# Tuning a helical minibinder against a PDZ domain

The starting design was an 82-residue, three-helix minibinder set against a PDZ domain-containing protein from Ovalentaria.

Target sequence: MERRGRAGLQPAGAGEGGGWVLVEARLQGGAPWGFTVQGGLEHGQPLIISKVEEGGKADSVERPLLAGDEIIIINGVELSGYRQEAIALIKGSFKTLQLTVRRFLSTYFSCHLVKSGENSSFL

Starting binder: KEFTKKEIKKLKKKFMKRLKKHKKKIEEWLKKEKLSKKVRKKVLKNYDEDEKEFEKEFEEFEDNGQSEEFFEFLQEIQKRMQ

A model of the two together, with the target as the first chain:
Amino acid sequence: MERRGRAGLQPAGAGEGGGWVLVEARLQGGAPWGFTVQGGLEHGQPLIISKVEEGGKADSVERPLLAGDEIIIINGVELSGYRQEAIALIKGSFKTLQLTVRRFLSTYFSCHLVKSGENSSFL
Amino acid sequence: KEFTKKEIKKLKKKFMKRLKKHKKKIEEWLKKEKLSKKVRKKVLKNYDEDEKEFEKEFEEFEDNGQSEEFFEFLQEIQKRMQ
């Protein structure tokens, strides 16, 4: 396991499996935001961005969202993990949307995303 | 087409009224979904913040030039809030 492969701006020692970073994204202009989510506590799974539309709003910000990102905060609200909670917060954002996601730097996590496809919500 | 000041005032009144109706639909939907009070309050607070920003952009559309970006956003709002 490499602890030194982390970005220098993130807390050292965070996360198992090689670390992770937090990414904040501020999207403008309303839906469609250009990403899909899957999982959620309703299914015993983390809430994960499953796809980011090339050239969409989520792809076009300074720090783009990526497939595999775990959504943890929406508009300053730390999620409990339920997908319906996240959808509600996003639906209330007809003009601006702020997300904080956890991005794992491990190849293992990327492999798990390839298997996921059920219960997606396009946003 | 460039809009007159009178037409812009009519558009603003129309869209602000539509946003209030849409907010009520969101409130009803939130209750049906059995979301916590914390989440419901934050959803509605963020909606109010977006309304304030929208109203500022409407004033800028009136005063500083009639942006195609903002006009396209109005068309999207009209479509989404049917």

Helix 2 of the binder ran along the target's E85–G92 helix and on to the loop carrying target F94 and K95. Side chains from all three binder helices gathered around target F94. At one end of the interface, binder E33 hydrogen-bonded to target Q84, and at the other, helix 3 reached the target's G29–A31 loop.

All structures and binding effects here came from computation, not from experiments. Each variant was built on the current lead and compared with it. Residues are the binder's unless marked as the target's.

## Around target F94 and the neighboring helix

It seemed that I77V, placed in the starting design, was very unfavorable to predicted binding. I77 in helix 3 had packed against target F94, whereas valine, one carbon shorter, kept no steady contact. R80 also lost its hydrogen bond to the backbone of target A31. A new salt bridge from E76 to target K57 evidently did not compensate.

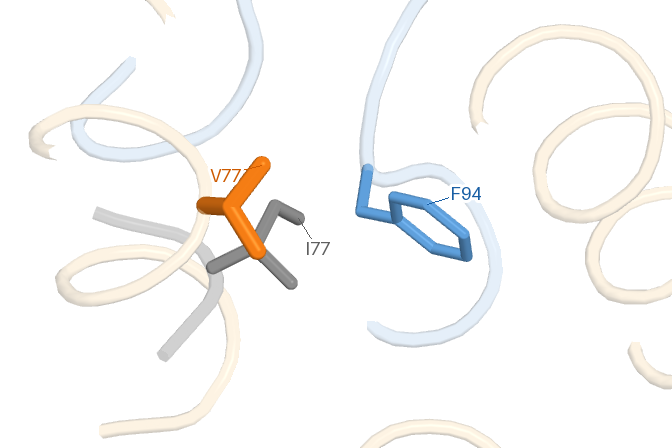
I77V beside target F94, with the old side chain in gray, the new one in orange and target residues in blue. Only one of the repeated predictions is pictured each time, with dashes for its possible hydrogen bonds; some don't hold up in repeat predictions, and the text doesn't count them.

Consider K42P, which sharply worsened modelled binding. Proline still touched target V77, as lysine had, but W29 lost target K91, N46 lost target N75, and D50 lost a hydrogen bond to target T96. Proline cannot donate a backbone hydrogen bond, so it probably distorted helix 2, despite some new bonds forming nearby.

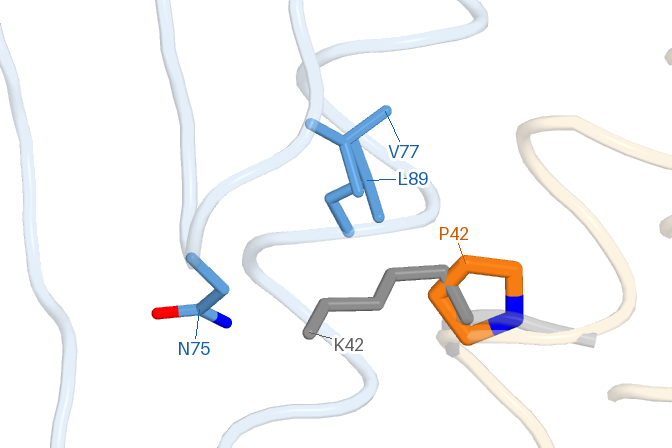
K42P with target N75, V77 and L89.

The predicted consequence of E33V was greatly weakened binding. At the end of helix 1, glutamate had both leaned on target Q84 and hydrogen-bonded to it. Valine kept only the packing, which suggested that the polar partnership mattered.

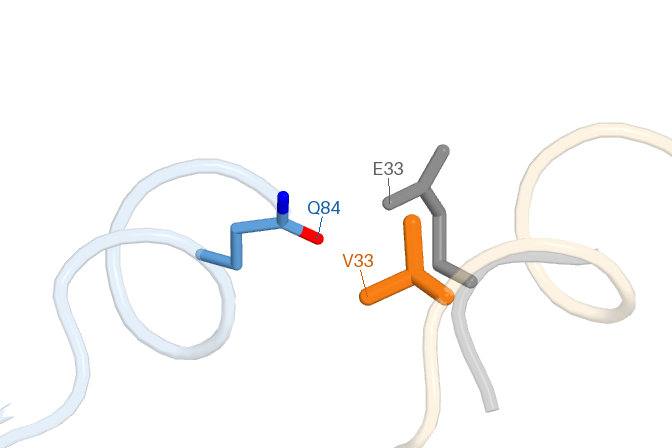
E33V next to target Q84.

## Helix 3 and its neighbors

F73W+I77V+R80H seemed unfavorable to computed binding. Tryptophan kept the contacts of F73 with target G29 and K95, while V77 only grazed target G29 and F94. Histidine rested on target A31 and F94 without arginine's backbone hydrogen bond. The penalty was milder than for I77V alone, though neither companion edit could be singled out as the reason.

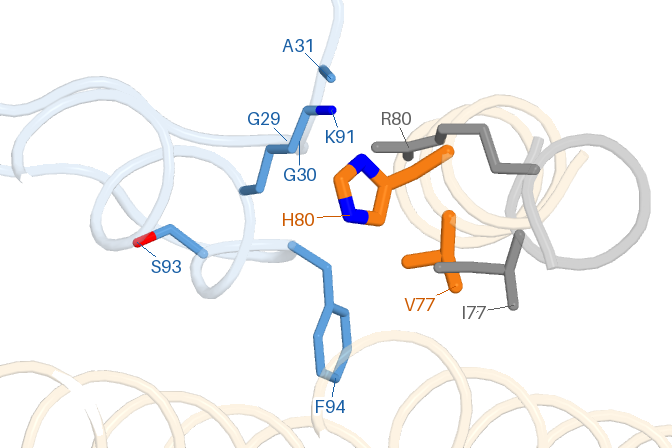
R80H and I77V with target G29–A31, K91, S93 and F94.

Take K42H+D50Y+I77L, which worsened predicted binding. D50 in helix 2 had hydrogen-bonded to the backbone of target F94, K95 and T96, but tyrosine merely packed on target F94. L77 made no steady contact, H42 spread across target N75, V77 and L89, and the whole binder shifted. Losing the aspartate's bonds was one plausible cause among several.

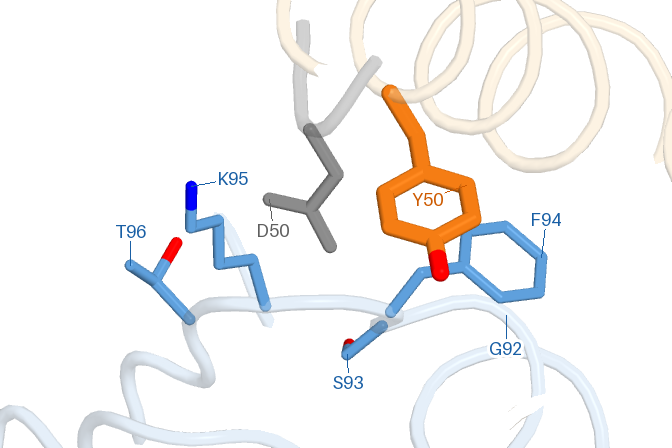
D50Y against the target's G92–T96 stretch.

The modelled result of F73L was weaker binding. The phenylalanine ring had spanned target G29 and K95, whereas leucine only brushed the glycine. E57 also stopped packing on target K95. A broad, flat side chain probably suited this surface better.

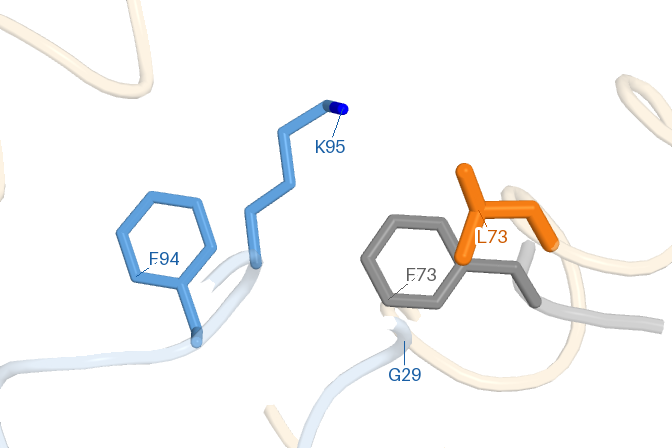
F73L with target G29, F94 and K95.

R80Q appeared favorable to predicted binding, and it became the current lead. Glutamine kept the packing and backbone hydrogen bond at target A31 but gave up target G30. A shorter, neutral side chain may have fitted the loop more easily, although the contacts showed no clear gain. D50 lost its bond to the side chain of target T96, so that bond looked dispensable.

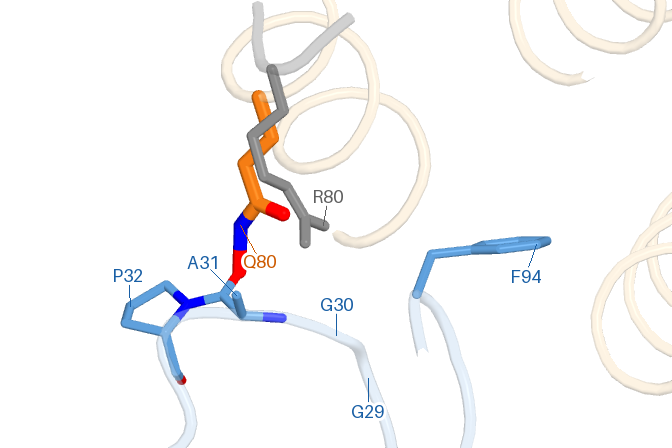
R80Q beside target G29–P32 and F94.

## Helix 2 and the surrounding contacts

Consider V39I, which improved computed binding and was carried forward. Both residues packed against target E85, and L35 now touched it too. The extra carbon perhaps filled the space along the target helix better, even though Q80 lost its hydrogen bond to target A31.

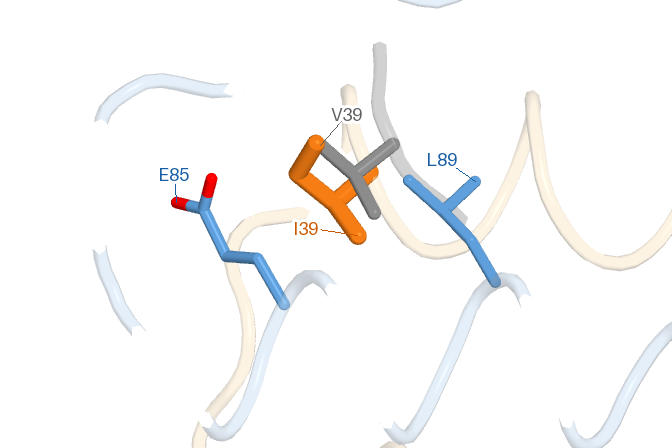
V39I with target E85 and L89.

The predicted consequence of L30H+D50N+E51A was much weaker binding, with no reliable placement of the binder. In the lead, L30 had grazed target A88, D50 had gripped the target's F94–T96 backbone, and E51 had lain against target F94. Removing the aspartate's charge might have loosened that grip, but the edits could not be separated.

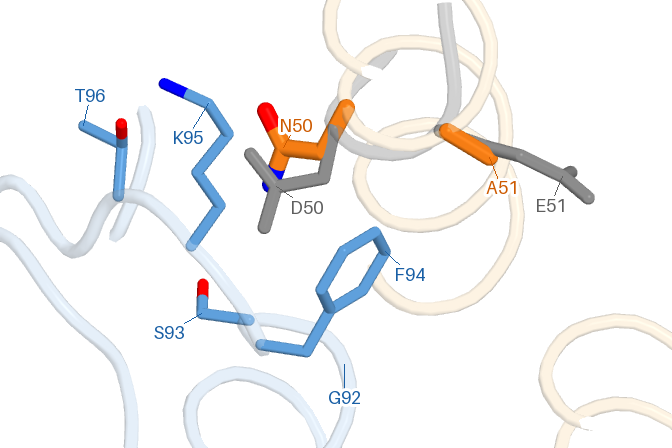
D50N and E51A near target G92–T96, with the variant laid onto the earlier design's pose.

It seemed that L19M+I26V+L35H was highly unfavorable to modelled binding. M19 still met target F94, and V26 stayed at the fringe of target K91 and G92. In the loop after helix 1, H35 kept target Q84 but traded target E85 for target A88. Hydrogen bonds disappeared from E33 to target Q84, and from N46 to target G92 and S93, which may have been the real cost.

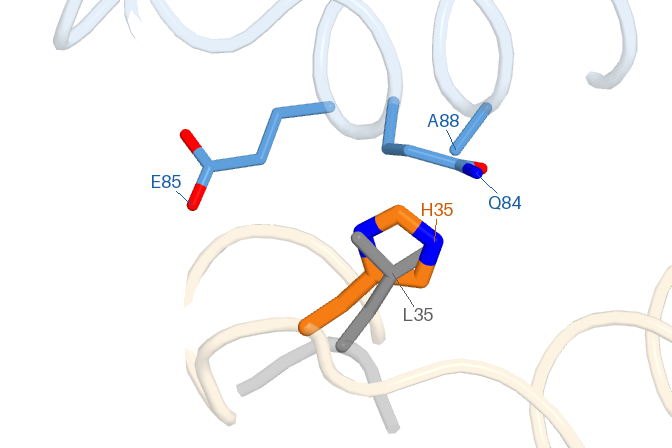
L35H with target Q84, E85 and A88.

## The rim of the F94 pocket

Take Q80L, which greatly worsened predicted binding. Glutamine had touched target A31 and F94, while leucine kept only the latter. E51 and M81 also came away from target F94, and D50 lost its bond to the target T96 backbone. The exposed backbone of the target loop probably suited an amide better than a hydrocarbon.

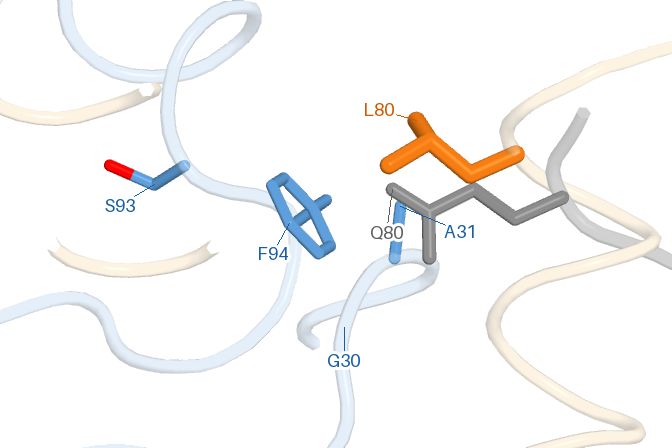
Q80L with target G30, A31, S93 and F94.

The computed result of D50F was severely weakened binding. Phenylalanine packed on target F94 but could accept no hydrogen bonds from the target's F94–T96 backbone, and N46 lost its hold on target N75 and S93. This isolated edit supported the idea that position 50 needed a compact acceptor.

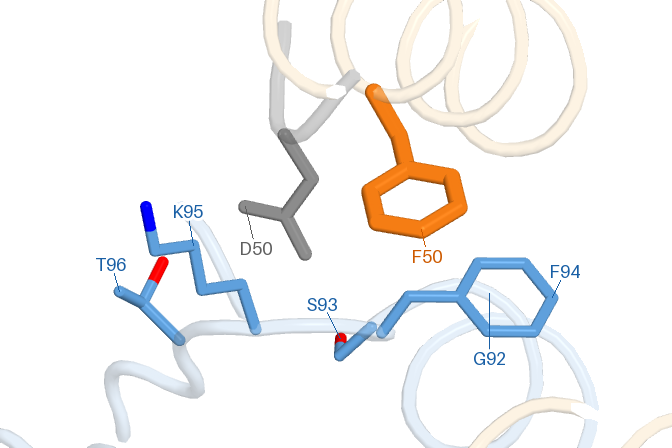
D50F against target G92–T96.

E33L+F54W+Q80A appeared unfavorable to predicted binding. Leucine replaced the hydrogen bond to target Q84 with packing, and alanine touched only target G30. Tryptophan extended from target F94 to target G29 and K95 and bonded to the target F94 backbone. However, F73 lost its own contacts with target G29 and K95, so the larger ring may simply have displaced its neighbor.

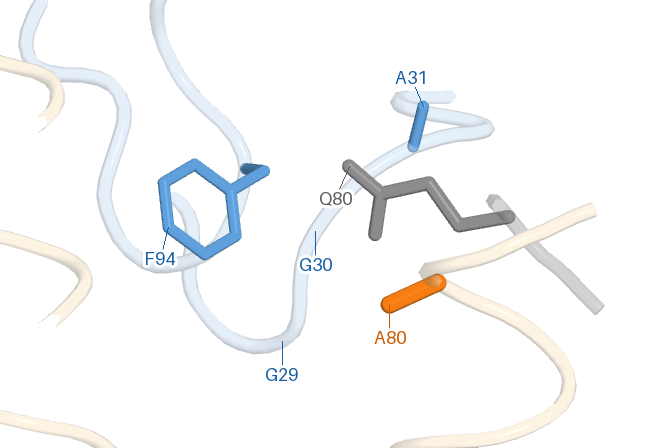
Q80A with target G29–A31 and F94, with the old binder laid onto the new pose.

Consider H22D+V43Y+F54E, which drastically worsened modelled binding and left the binder's position uncertain. H22 had only skimmed target K91, but V43 had sat against target A88 and L89, and F54 against target F94. Tyrosine may have been too bulky for its spot, and glutamate was probably a poor partner for an aromatic ring.

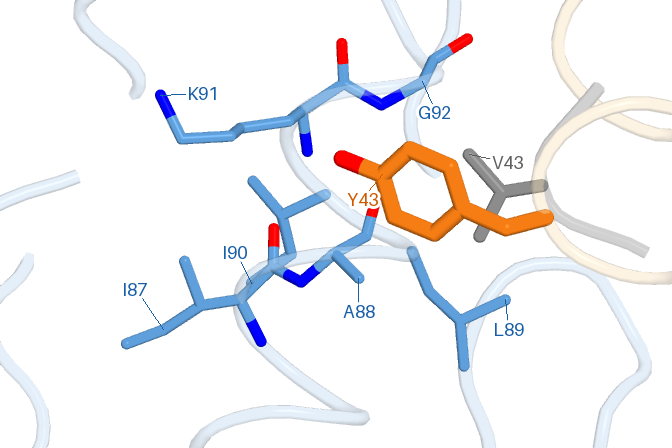
V43Y near target I87–G92, with the variant laid onto the earlier design's pose.

The predicted consequence of M81L was essentially preserved binding, and the lead stayed as it was. Methionine, near the tip of helix 3, had touched target F94, while leucine made no lasting contact. That contact was apparently peripheral.

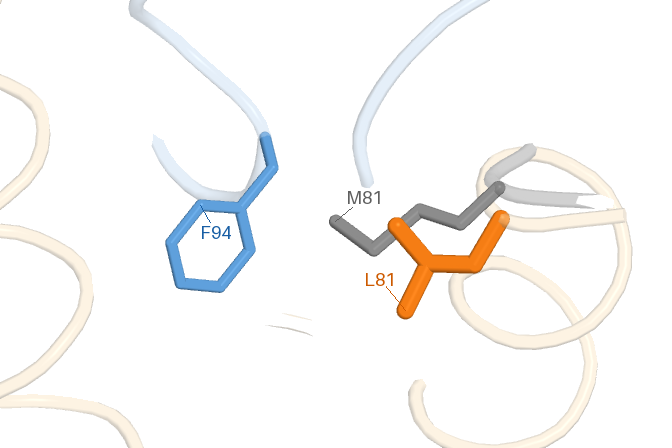
M81L beside target F94.

## Along the target helix and the loop beyond

It seemed that L35I+V43T+E51F was favorable to computed binding, and all three edits entered the lead. I35 packed on target Q84 and A88, where leucine had met target Q84 and E85. T43 gave up target L89 but hydrogen-bonded to the backbone of target A88. F51 offered target F94 an aromatic neighbor in place of an acid. I39 also reached target L89, and the backbone of Y47 bonded to that of target G92.

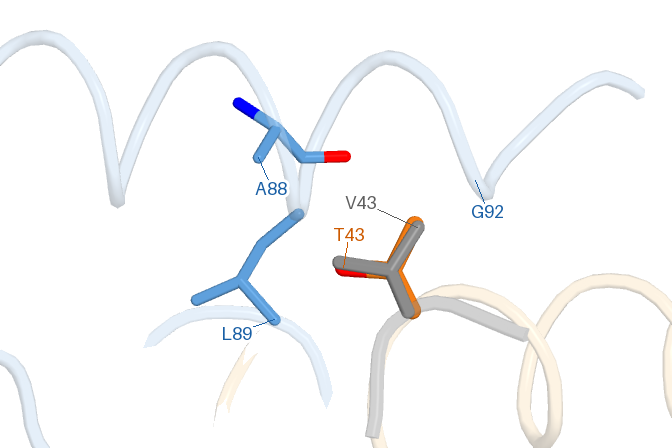
V43T with target A88, L89 and G92.

Take the reversion T43V, which left predicted binding about level, so the lead kept threonine. Valine lost the hydrogen bond to target A88 and regained packing on target L89. Either small, branched residue seemed to serve, which pointed to L35I, E51F or both as the source of the preceding gain.

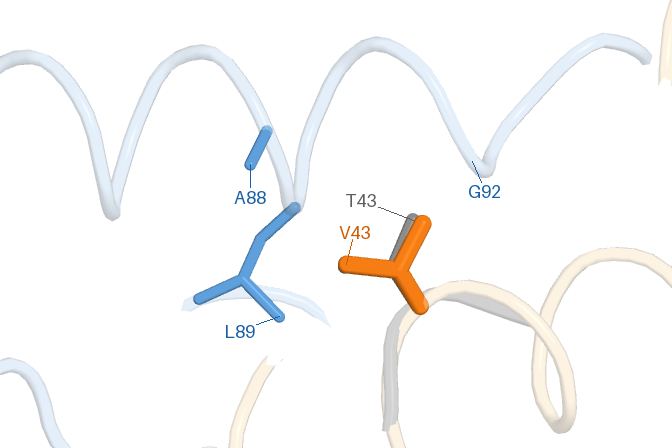
T43V with target A88, L89 and G92.

The modelled result of L19M+I35H+F73Y was far weaker binding. Each new residue kept its predecessor's partners: target F94 for M19, target Q84 and A88 for H35, and target G29 and K95 for Y73. Yet E33 lost its bond to target Q84, and E76 its salt bridge to target K57. The E33 bond had also broken when M19 and H35 appeared together earlier, so the nearby histidine was a suspect, though never tested alone.

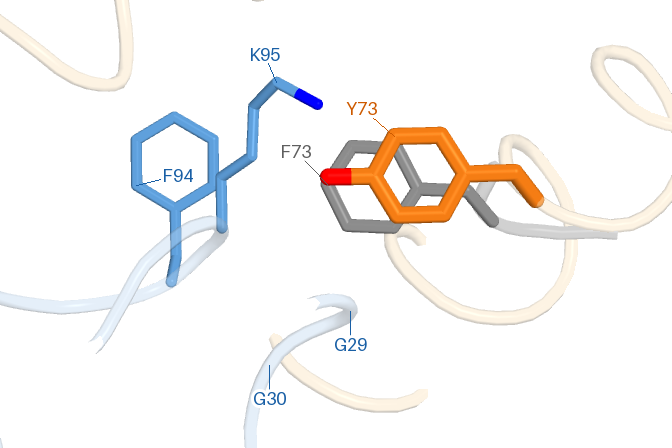
F73Y with target G29, G30, F94 and K95.

N46H appeared inconsequential for predicted binding and was not adopted. Asparagine in helix 2 had packed on target N75 and bonded to target G92 and S93. Histidine bonded to target N75, S93 and T96, but T43 and Y47 lost their bonds to the target backbone. The gains and losses may have cancelled.

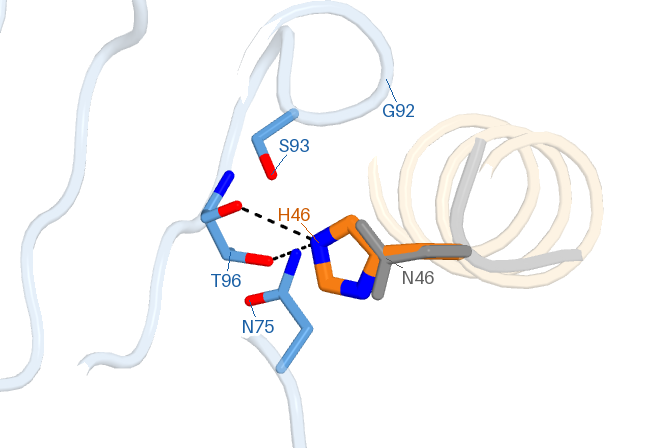
N46H with target N75, G92, S93 and T96.

## What this target wants from a binder

The best design carried L35I+V39I+V43T+E51F+R80Q. It was predicted to bind far better than the start, and its interface was modelled with confidence.

Final binder: KEFTKKEIKKLKKKFMKRLKKHKKKIEEWLKKEKISKKIRKKTLKNYDEDFKEFEKEFEEFEDNGQSEEFFEFLQEIQKQMQ

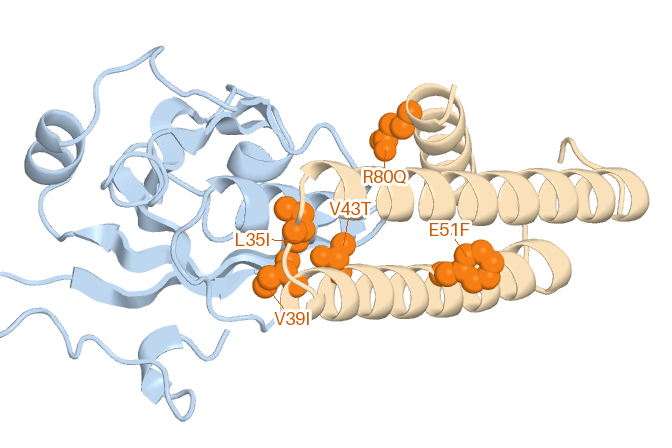
The whole final complex, with the target in pale blue, the binder in pale orange and side chains that differ from the start as orange spheres.

The predictions favored a hydrophobic pocket around target F94, built from L19, Y47, F51, F54 and I77, with isoleucine's reach at 77 especially important. Beside it, they favored aspartate at 50 to grip the target's F94–T96 backbone, and an aromatic ring at 73 across target G29 and K95.

Along the target helix, the best model used branched side chains: isoleucine at 35 and 39, and threonine or, equally well, valine at 43. At the edges, the predictions favored polar partners, with glutamate at 33 for target Q84 and glutamine at 80 for the target's G30–A31 loop. Positions 46 and 81 each tolerated a substitution.

The predictions argued against proline within helix 2, aromatic rings at 50, shortening I77, leucine at 73, and hydrocarbon side chains at 33 or 80. Histidine at 35 and tyrosine at 43 also looked risky, though both were seen only alongside other edits.